# Nanobody recognition of a bacterial phosphoesterase

A glutamate on a strand near the C-terminus is the landmark of this site on a bacterial phosphoesterase. Several nanobody residues meet it, and the same strand offers hydrophobic side chains and a backbone available for hydrogen bonding.

Target sequence: MLIGLISDTHGLLRPEALAALQGCERIIHAGDIGKPAVLDGLRALAPVDAIRGNIDTADWAQALPDRLDLQVGDLRVHVLHDLKELDIDPQAAGIDVVIAGHSHQPNIERRDGVLYINPGSAGPRRFRLPISLALLRPEGGNAQAELIRLD

Starting nanobody: QVQLQESGGGLVQAGGSLRLSCAASGRTYSISAMGWFRQAPGKEREFVAAISWIVGRTKYVDSVKGRFTISRDNSKNTVYLEMNSLKPEDTAVYYCGARIMTDLLNYREEDVDYWGQGTQVTVSS

In silico complex, binder last:
Amino acid sequence: MLIGLISDTHGLLRPEALAALQGCERIIHAGDIGKPAVLDGLRALAPVDAIRGNIDTADWAQALPDRLDLQVGDLRVHVLHDLKELDIDPQAAGIDVVIAGHSHQPNIERRDGVLYINPGSAGPRRFRLPISLALLRPEGGNAQAELIRLD
Amino acid sequence: QVQLQESGGGLVQAGGSLRLSCAASGRTYSISAMGWFRQAPGKEREFVAAISWIVGRTKYVDSVKGRFTISRDNSKNTVYLEMNSLKPEDTAVYYCGARIMTDLLNYREEDVDYWGQGTQVTVSS
Repeated sequence: MLIGLISDTHGLLRPEALAALQGCERIIHAGDIGKPAVLDGLRALAPVDAIRGNIDTADWAQALPDRLDLQVGDLRVHVLHDLKELDIDPQAAGIDVVIAGHSHQPNIERRDGVLYINPGSAGPRRFRLPISLALLRPEGGNAQAELIRLD
Repeated sequence: QVQLQESGGGLVQAGGSLRLSCAASGRTYSISAMGWFRQAPGKEREFVAAISWIVGRTKYVDSVKGRFTISRDNSKNTVYLEMNSLKPEDTAVYYCGARIMTDLLNYREEDVDYWGQGTQVTVSS
């Protein structure tokens, strides 16, 4: 089972992002989608679970939640846009993975048995931040992740 | 911080085989790809092979295709380089490298975030 993690596309769906997501069984978008065409393009590859980010205020985005709790294989996954707004204790809630975007800063960190993933931004280049996305693989109740640079 | 430890180098006759190992320790959850570079005396360090951690996408320099196989064991945080049909021109110090981020096609020396100390491979004629 291979899961694509993408965020902060800001209306741009890069051909390199589609190439990197080939073979994903599901895709999770952590917000700041920018345009419905981004979701349409991703859905051509796999089912997409998406949340709203700061910029997703137009009518097409109103059906999207602000957060998601998902079962991904044996993993419990919590998705929010801005990690600073995390208002639960993931370990106490039985969450295995927290996915966030917003900062455009790709990062994988493990804290108290919980894996925190920011896939970075797959959208237009911002400052000197990399253009990236991530892949997630459940393995027997554990999670492994990989950051992929697109630029 | 990630530490890399290579092993498996040595002396072998041309046409022989060796298997290199590189074990990662420390913050291994941050590794997205691992690979091998080599440096022959008087030459620049060159890319040999790499593998992405989750998908297992591989890349090889043309001179080793069909002879070398890279693989990984995620449970041991280890990558392997199986080298078959070895030639004297394969003689070099082999370095393991790890990257926090990977890309689809390029495994450049300047993008390696952590290096091992190297292991000597010598192929006699």

Every structure and effect described here comes from computational prediction, not from measurement. Numbering runs sequentially along each chain and follows no antibody scheme. Substitutions are always in the nanobody, and each design is compared with the template, the best design up to that point.

## p.Ser52Thr/p.Ile54Leu

In CDR2, Ser52 grazes target Glu146. Ile54 packs against target Arg137 and Gln144 through Glu146, and its backbone hydrogen-bonds to Arg137 and Glu146.

Predicted affinity holds about level, and the template stays. Thr52 remains peripheral, while Leu54 keeps the old contacts and adds target Leu2, Leu135 and Leu136. Nanobody Arg72 also approaches target Arg137, a like-charge pairing that may offset the extra packing.

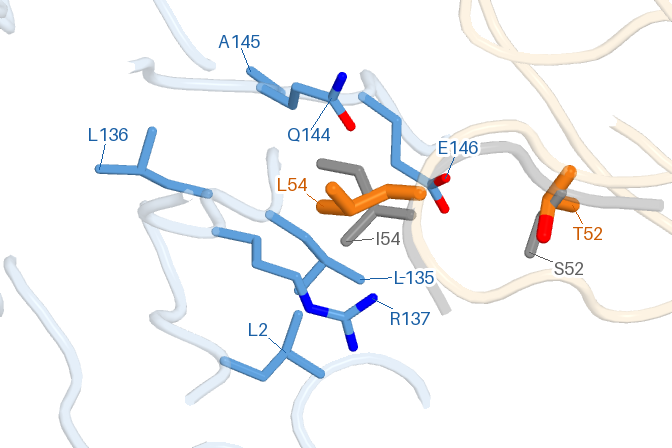
The p.Ser52Thr/p.Ile54Leu site with target Leu135, Arg137 and Glu146, showing old side chains in gray, new ones in orange and target residues in blue. The close-ups each come from a single predicted structure, whose polar contacts are dashed; some don't hold up in repeat predictions, and the text doesn't count them.

## p.Ser52Asn/p.Ile54Arg

Ser52, beside target Glu146, becomes an amide, and Ile54, against target Arg137 and Ala145, becomes a cation.

Predicted affinity falls steeply, and the nanobody cannot be placed reliably. Arginine may be repelled by target Arg137, although Asn52 could also be responsible.

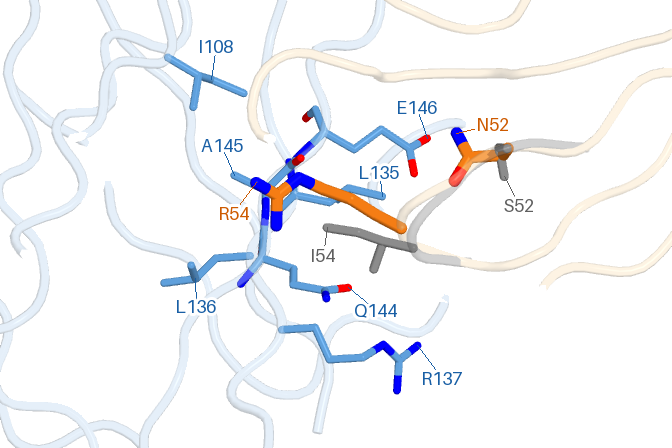
The p.Ser52Asn/p.Ile54Arg variant laid onto the template's pose, near target Arg137 and Glu146.

## p.Tyr29Thr

Tyr29 of CDR1 lies across target Ile108, Glu109 and Arg110.

With threonine, predicted affinity falls and the binding geometry becomes uncertain. A short, branched side chain probably cannot span this stretch of strand.

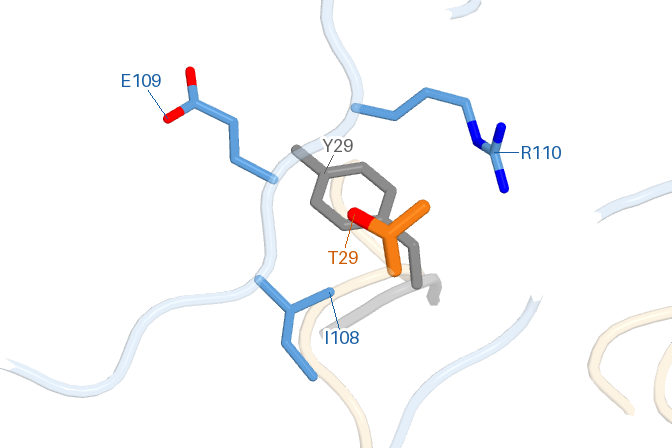
The p.Tyr29Thr substitution beside target Ile108, Glu109 and Arg110.

## p.Trp53Ser

Trp53 of CDR2 engages the target through a backbone hydrogen bond to Glu146.

Predicted affinity rises, making this the template. Ser53 only brushes Glu146, but neighboring Ile54 now packs against target Leu135. Removing the indole may let the loop settle closer to that hydrophobic surface.

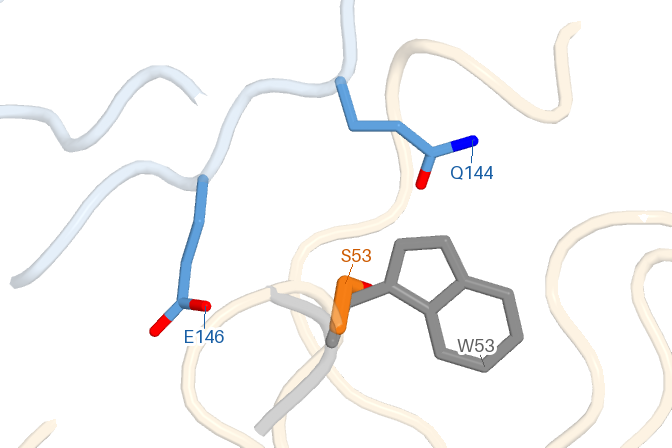
The p.Trp53Ser substitution beside target Gln144 and Glu146.

## p.Ser30Trp/p.Ile54Leu

Ser30 of CDR1 skims target Ile108, while Ile54 covers target Leu135 through Arg137 and Gln144 through Glu146.

The pair brings a large fall in predicted affinity and yields no dependable pose. Leu54 is tolerated in an earlier design, so the bulky Trp30 is the likelier cause, though partner and template both differ here.

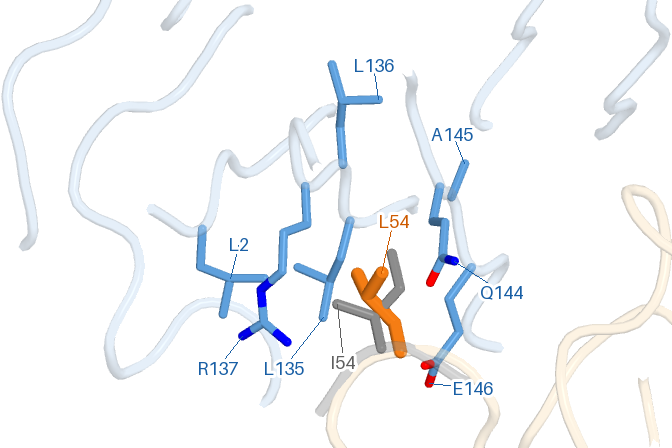
The p.Ile54Leu substitution with target Leu2, Leu135, Arg137 and Glu146.

## p.Val55Gly/p.Ile100Leu

Val55 of CDR2 makes glancing contact with target Leu2, Leu135 and Glu146, as Ile100 of CDR3 does with target Leu147.

Predicted affinity rises sharply, and both substitutions enter the template. Gly55 grazes target Arg137 and Leu100 still grazes Leu147, so contacts do not explain the gain. Glycine may ease the CDR2 turn, but neither change is tested alone.

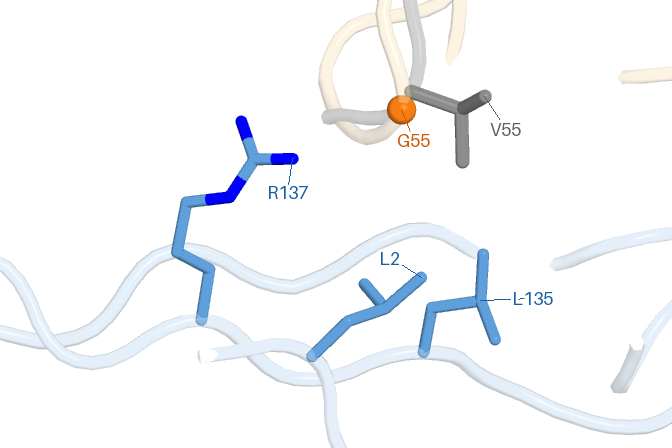
The p.Val55Gly substitution near target Leu2, Leu135 and Arg137.

## p.Ser30Arg/p.Leu105Tyr

Ser30 sits at the edge of target Ile108, and Leu105 of CDR3 has no persistent target contact.

There is little change in predicted affinity, so neither substitution is kept. Arg30 stays marginal and Tyr105 stays clear of the target. The backbones of Ser53 and Gly55 gain hydrogen bonds to target Glu146, perhaps balancing the loss of a salt bridge between nanobody Arg27 and target Glu109.

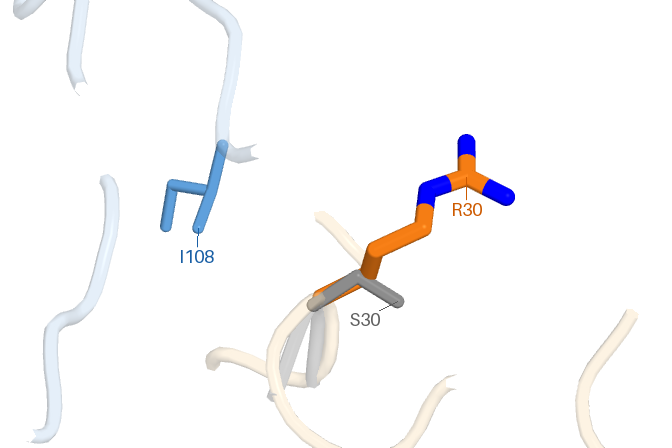
The p.Ser30Arg substitution beside target Ile108.

## p.Tyr29Asp/p.Ser53Tyr

Tyr29 rests on target Ile108 through Arg110, and Ser53 lightly touches target Gln144 and Glu146.

Predicted affinity falls a long way. Asp29 forms a salt bridge with target Arg110 and packs on Leu115, but leaves Ile108 and Glu109. The Tyr53 backbone hydrogen-bonds to Glu146, while nanobody Leu104 loses target Ala20. Shortening position 29 and restoring an aromatic ring at 53 both echo earlier disadvantages, so either could outweigh the new bonds.

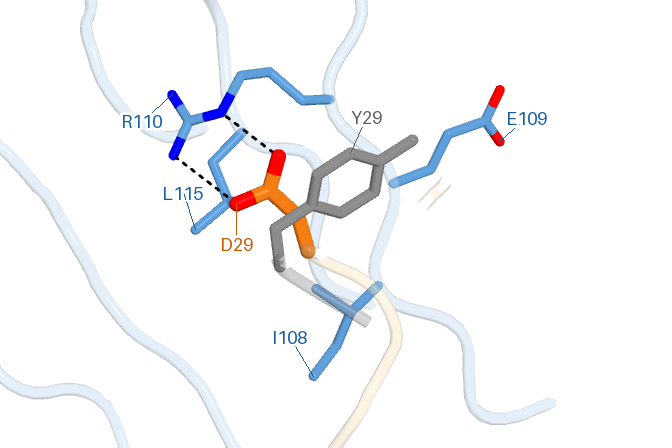
The p.Tyr29Asp substitution with target Ile108, Glu109, Arg110 and Leu115.

## p.Ser52Pro

Ser52 has only its faint contact with target Glu146.

Proline causes predicted affinity to fall heavily, leaving the pose unresolved. Its ring restricts the backbone and removes an amide hydrogen, which may distort CDR2.

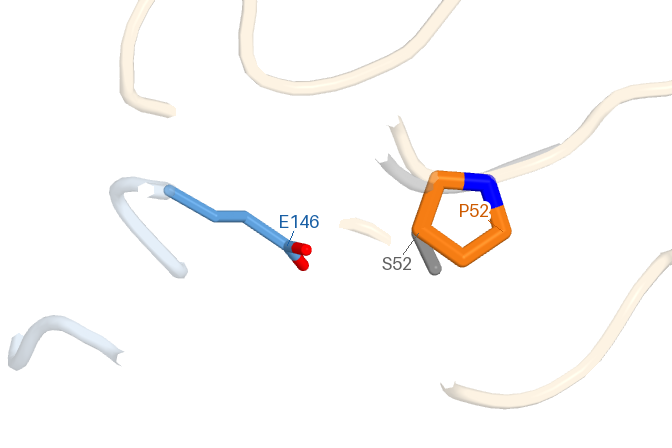
The p.Ser52Pro variant laid onto the template's pose, beside target Glu146.

## p.Met101Tyr

Met101 of CDR3 nestles among target Pro106, Pro130, Leu147 and Arg149.

A large fall in predicted affinity follows, with no trustworthy placement of the nanobody. Flexible methionine can presumably adapt to this recess in a way that a rigid phenol ring cannot.

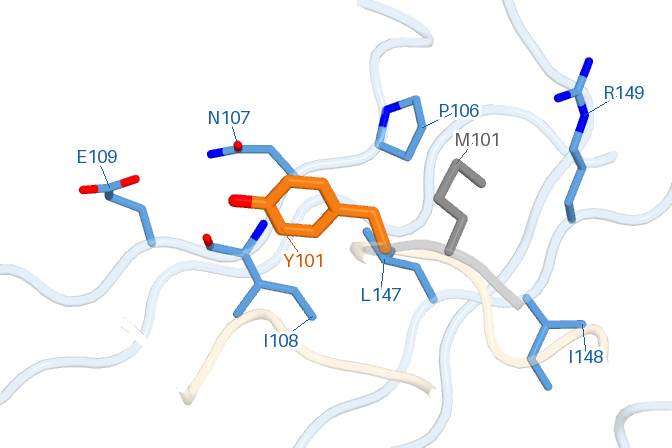
The p.Met101Tyr variant laid onto the template's pose, near target Pro106, Leu147 and Arg149.

## p.Ser52Phe

An aromatic ring replaces the small hydroxyl side chain bordering target Glu146.

Predicted affinity falls sharply. Phe52 packs on Glu146, while nanobody Thr102 gains hydrogen bonds to Glu146 and the Leu147 backbone but loses its packing on Ile148. The ring may crowd the carboxylate and shift CDR3, so additional contact need not mean a better fit.

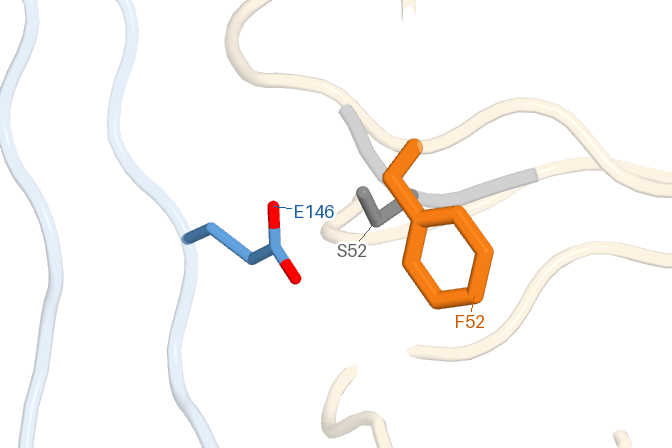
The p.Ser52Phe substitution beside target Glu146.

## p.Tyr29Glu/p.Arg99Met

Tyr29 spans target Ile108 through Arg110, whereas Arg99 of CDR3 makes no lasting target contact.

Predicted affinity rises, and the pair joins the template. Glu29 preserves the tyrosine's packing, adds target Leu115 and hydrogen-bonds to the Arg110 backbone. Nanobody Arg27 now packs on target Glu109, and Thr102 trades Ile148 packing for hydrogen bonds to Glu146 and Leu147. Glutamate plausibly supplies the reach that threonine and aspartate lack. Met99 stays off the interface, but an indirect contribution cannot be excluded.

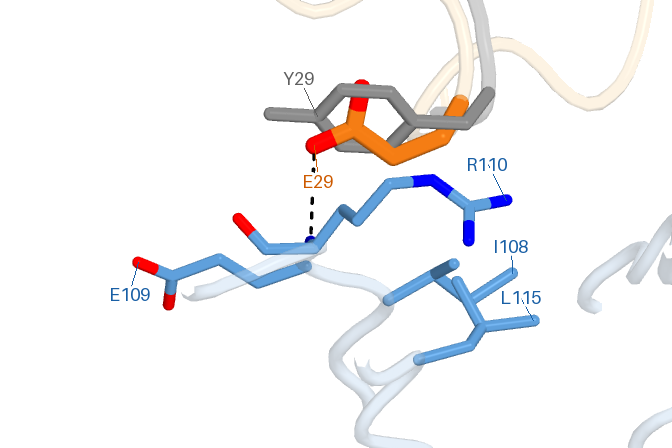
The p.Tyr29Glu substitution with target Ile108, Glu109, Arg110 and Leu115.

## p.Asp103Leu

Asp103 of CDR3 forms a salt bridge with target Arg149.

With leucine, predicted affinity rises, and the substitution is carried forward. Leu103 packs on Arg149, nanobody Ser32 and Ile54 gain packing on target Leu147 and Leu2 respectively, and the Ser53 backbone bonds to Glu146. The losses include a salt bridge from nanobody Arg57 to Glu146. Covering the arginine's aliphatic stem may be worth more than an ion pair that must compete with water.

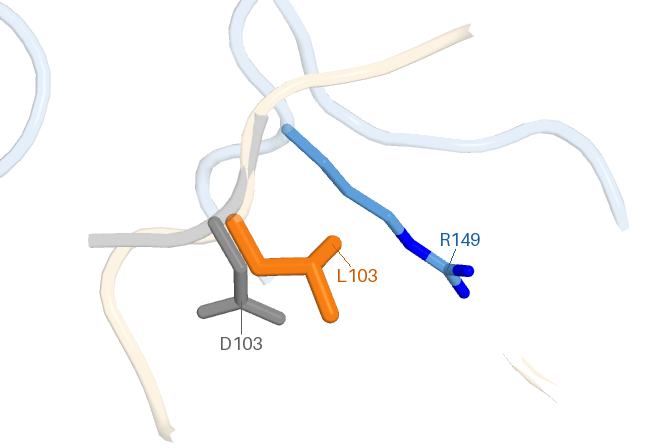
The p.Asp103Leu substitution beside target Arg149.

## p.Arg27Leu/p.Ser52Asp

Arg27 of CDR1 hydrogen-bonds to the backbone of target Ile108, and Ser52 still skirts target Glu146.

Predicted affinity falls, so the template stands. Leu27 makes no stable contact, and Asp52 presses a negative charge against Glu146. Nanobody Glu29 loses its hold on target Glu109 and Arg110, although Ser30 and Leu104 gain packing. Charge repulsion and a loosened CDR1 are both plausible causes.

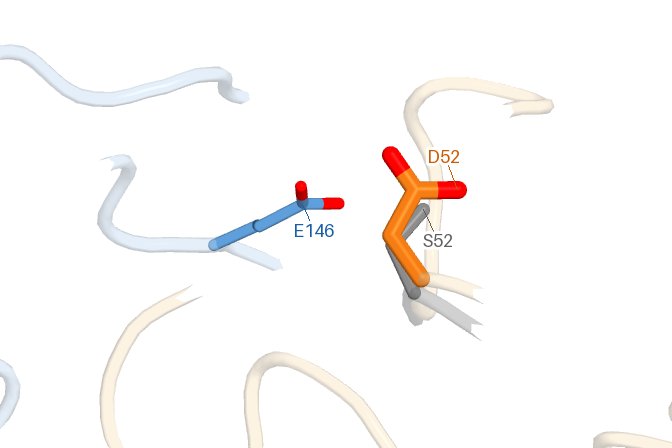
The p.Ser52Asp substitution beside target Glu146.

## p.Thr102Phe

Thr102 hydrogen-bonds to target Glu146, packs on Glu146 and Ile148, and pairs its backbone with those of Leu147 and Arg149.

Predicted affinity is essentially unchanged, and threonine is retained. Phe102 keeps only the backbone pairing. Nanobody Leu104 adds a backbone bond to Arg149 and Leu105 packs on target Asp151, while Ile54 loses its bond to Arg137 and Asn74 leaves Gln144. The main chain appears to matter more here than the side chain.

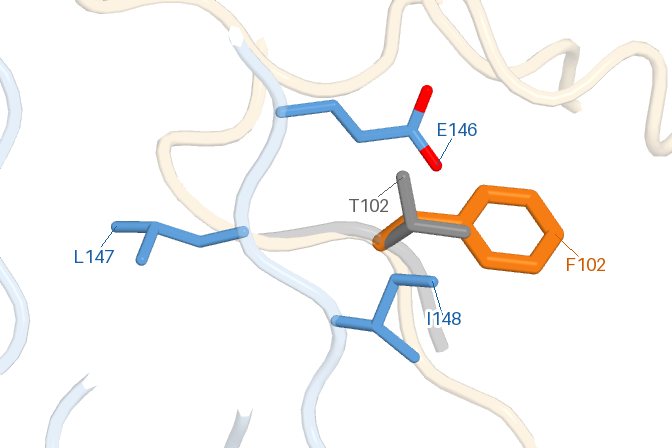
The p.Thr102Phe substitution with target Glu146, Leu147 and Ile148.

## What the target asks of a binder

The best design is p.Tyr29Glu/p.Trp53Ser/p.Val55Gly/p.Arg99Met/p.Ile100Leu/p.Asp103Leu. Its predicted affinity is far above that of the starting nanobody, and its interface is modelled with confidence.

Final sequence: QVQLQESGGGLVQAGGSLRLSCAASGRTESISAMGWFRQAPGKEREFVAAISSIGGRTKYVDSVKGRFTISRDNSKNTVYLEMNSLKPEDTAVYYCGAMLMTLLLNYREEDVDYWGQGTQVTVSS

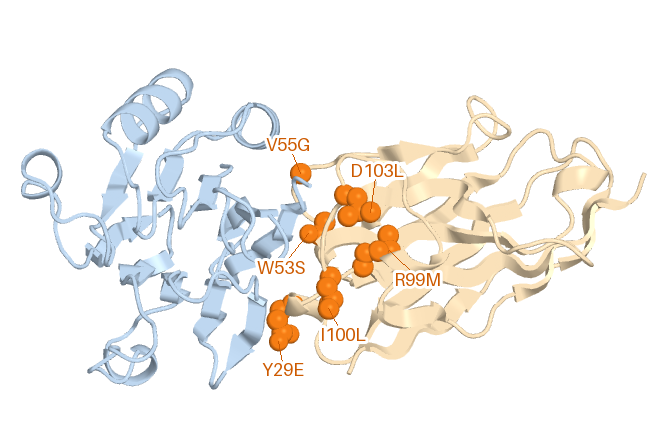
The whole final complex, with the target in pale blue, the nanobody in pale orange and side chains that differ from the start as orange spheres.

The predictions favor a binder that grips the target strand from Gln144 to Arg149 largely through main-chain hydrogen bonds. The nanobody backbone at positions 53 to 55 addresses Glu146, and at 102 it pairs with Leu147 and Arg149, assisted by Ser32 and framework Asn74.

Around that core, the preferred side chains are aliphatic at 54, methionine at 101 and leucine at 103 against target Arg149. CDR2 fares best with small residues: serine or possibly threonine at 52, serine at 53, and glycine at 55, the last supported only alongside Leu100. CDR1 appears to need a long side chain at 29 to reach across target Ile108 through Arg110, with Arg27 bonding nearby.

The predictions argue against proline or phenylalanine at 52, tryptophan at 53, tyrosine at 101 and a short residue at 29. On the weaker evidence of paired substitutions, they also discourage tryptophan at 30, an acid at 52 facing target Glu146, and arginine at 54 facing target Arg137.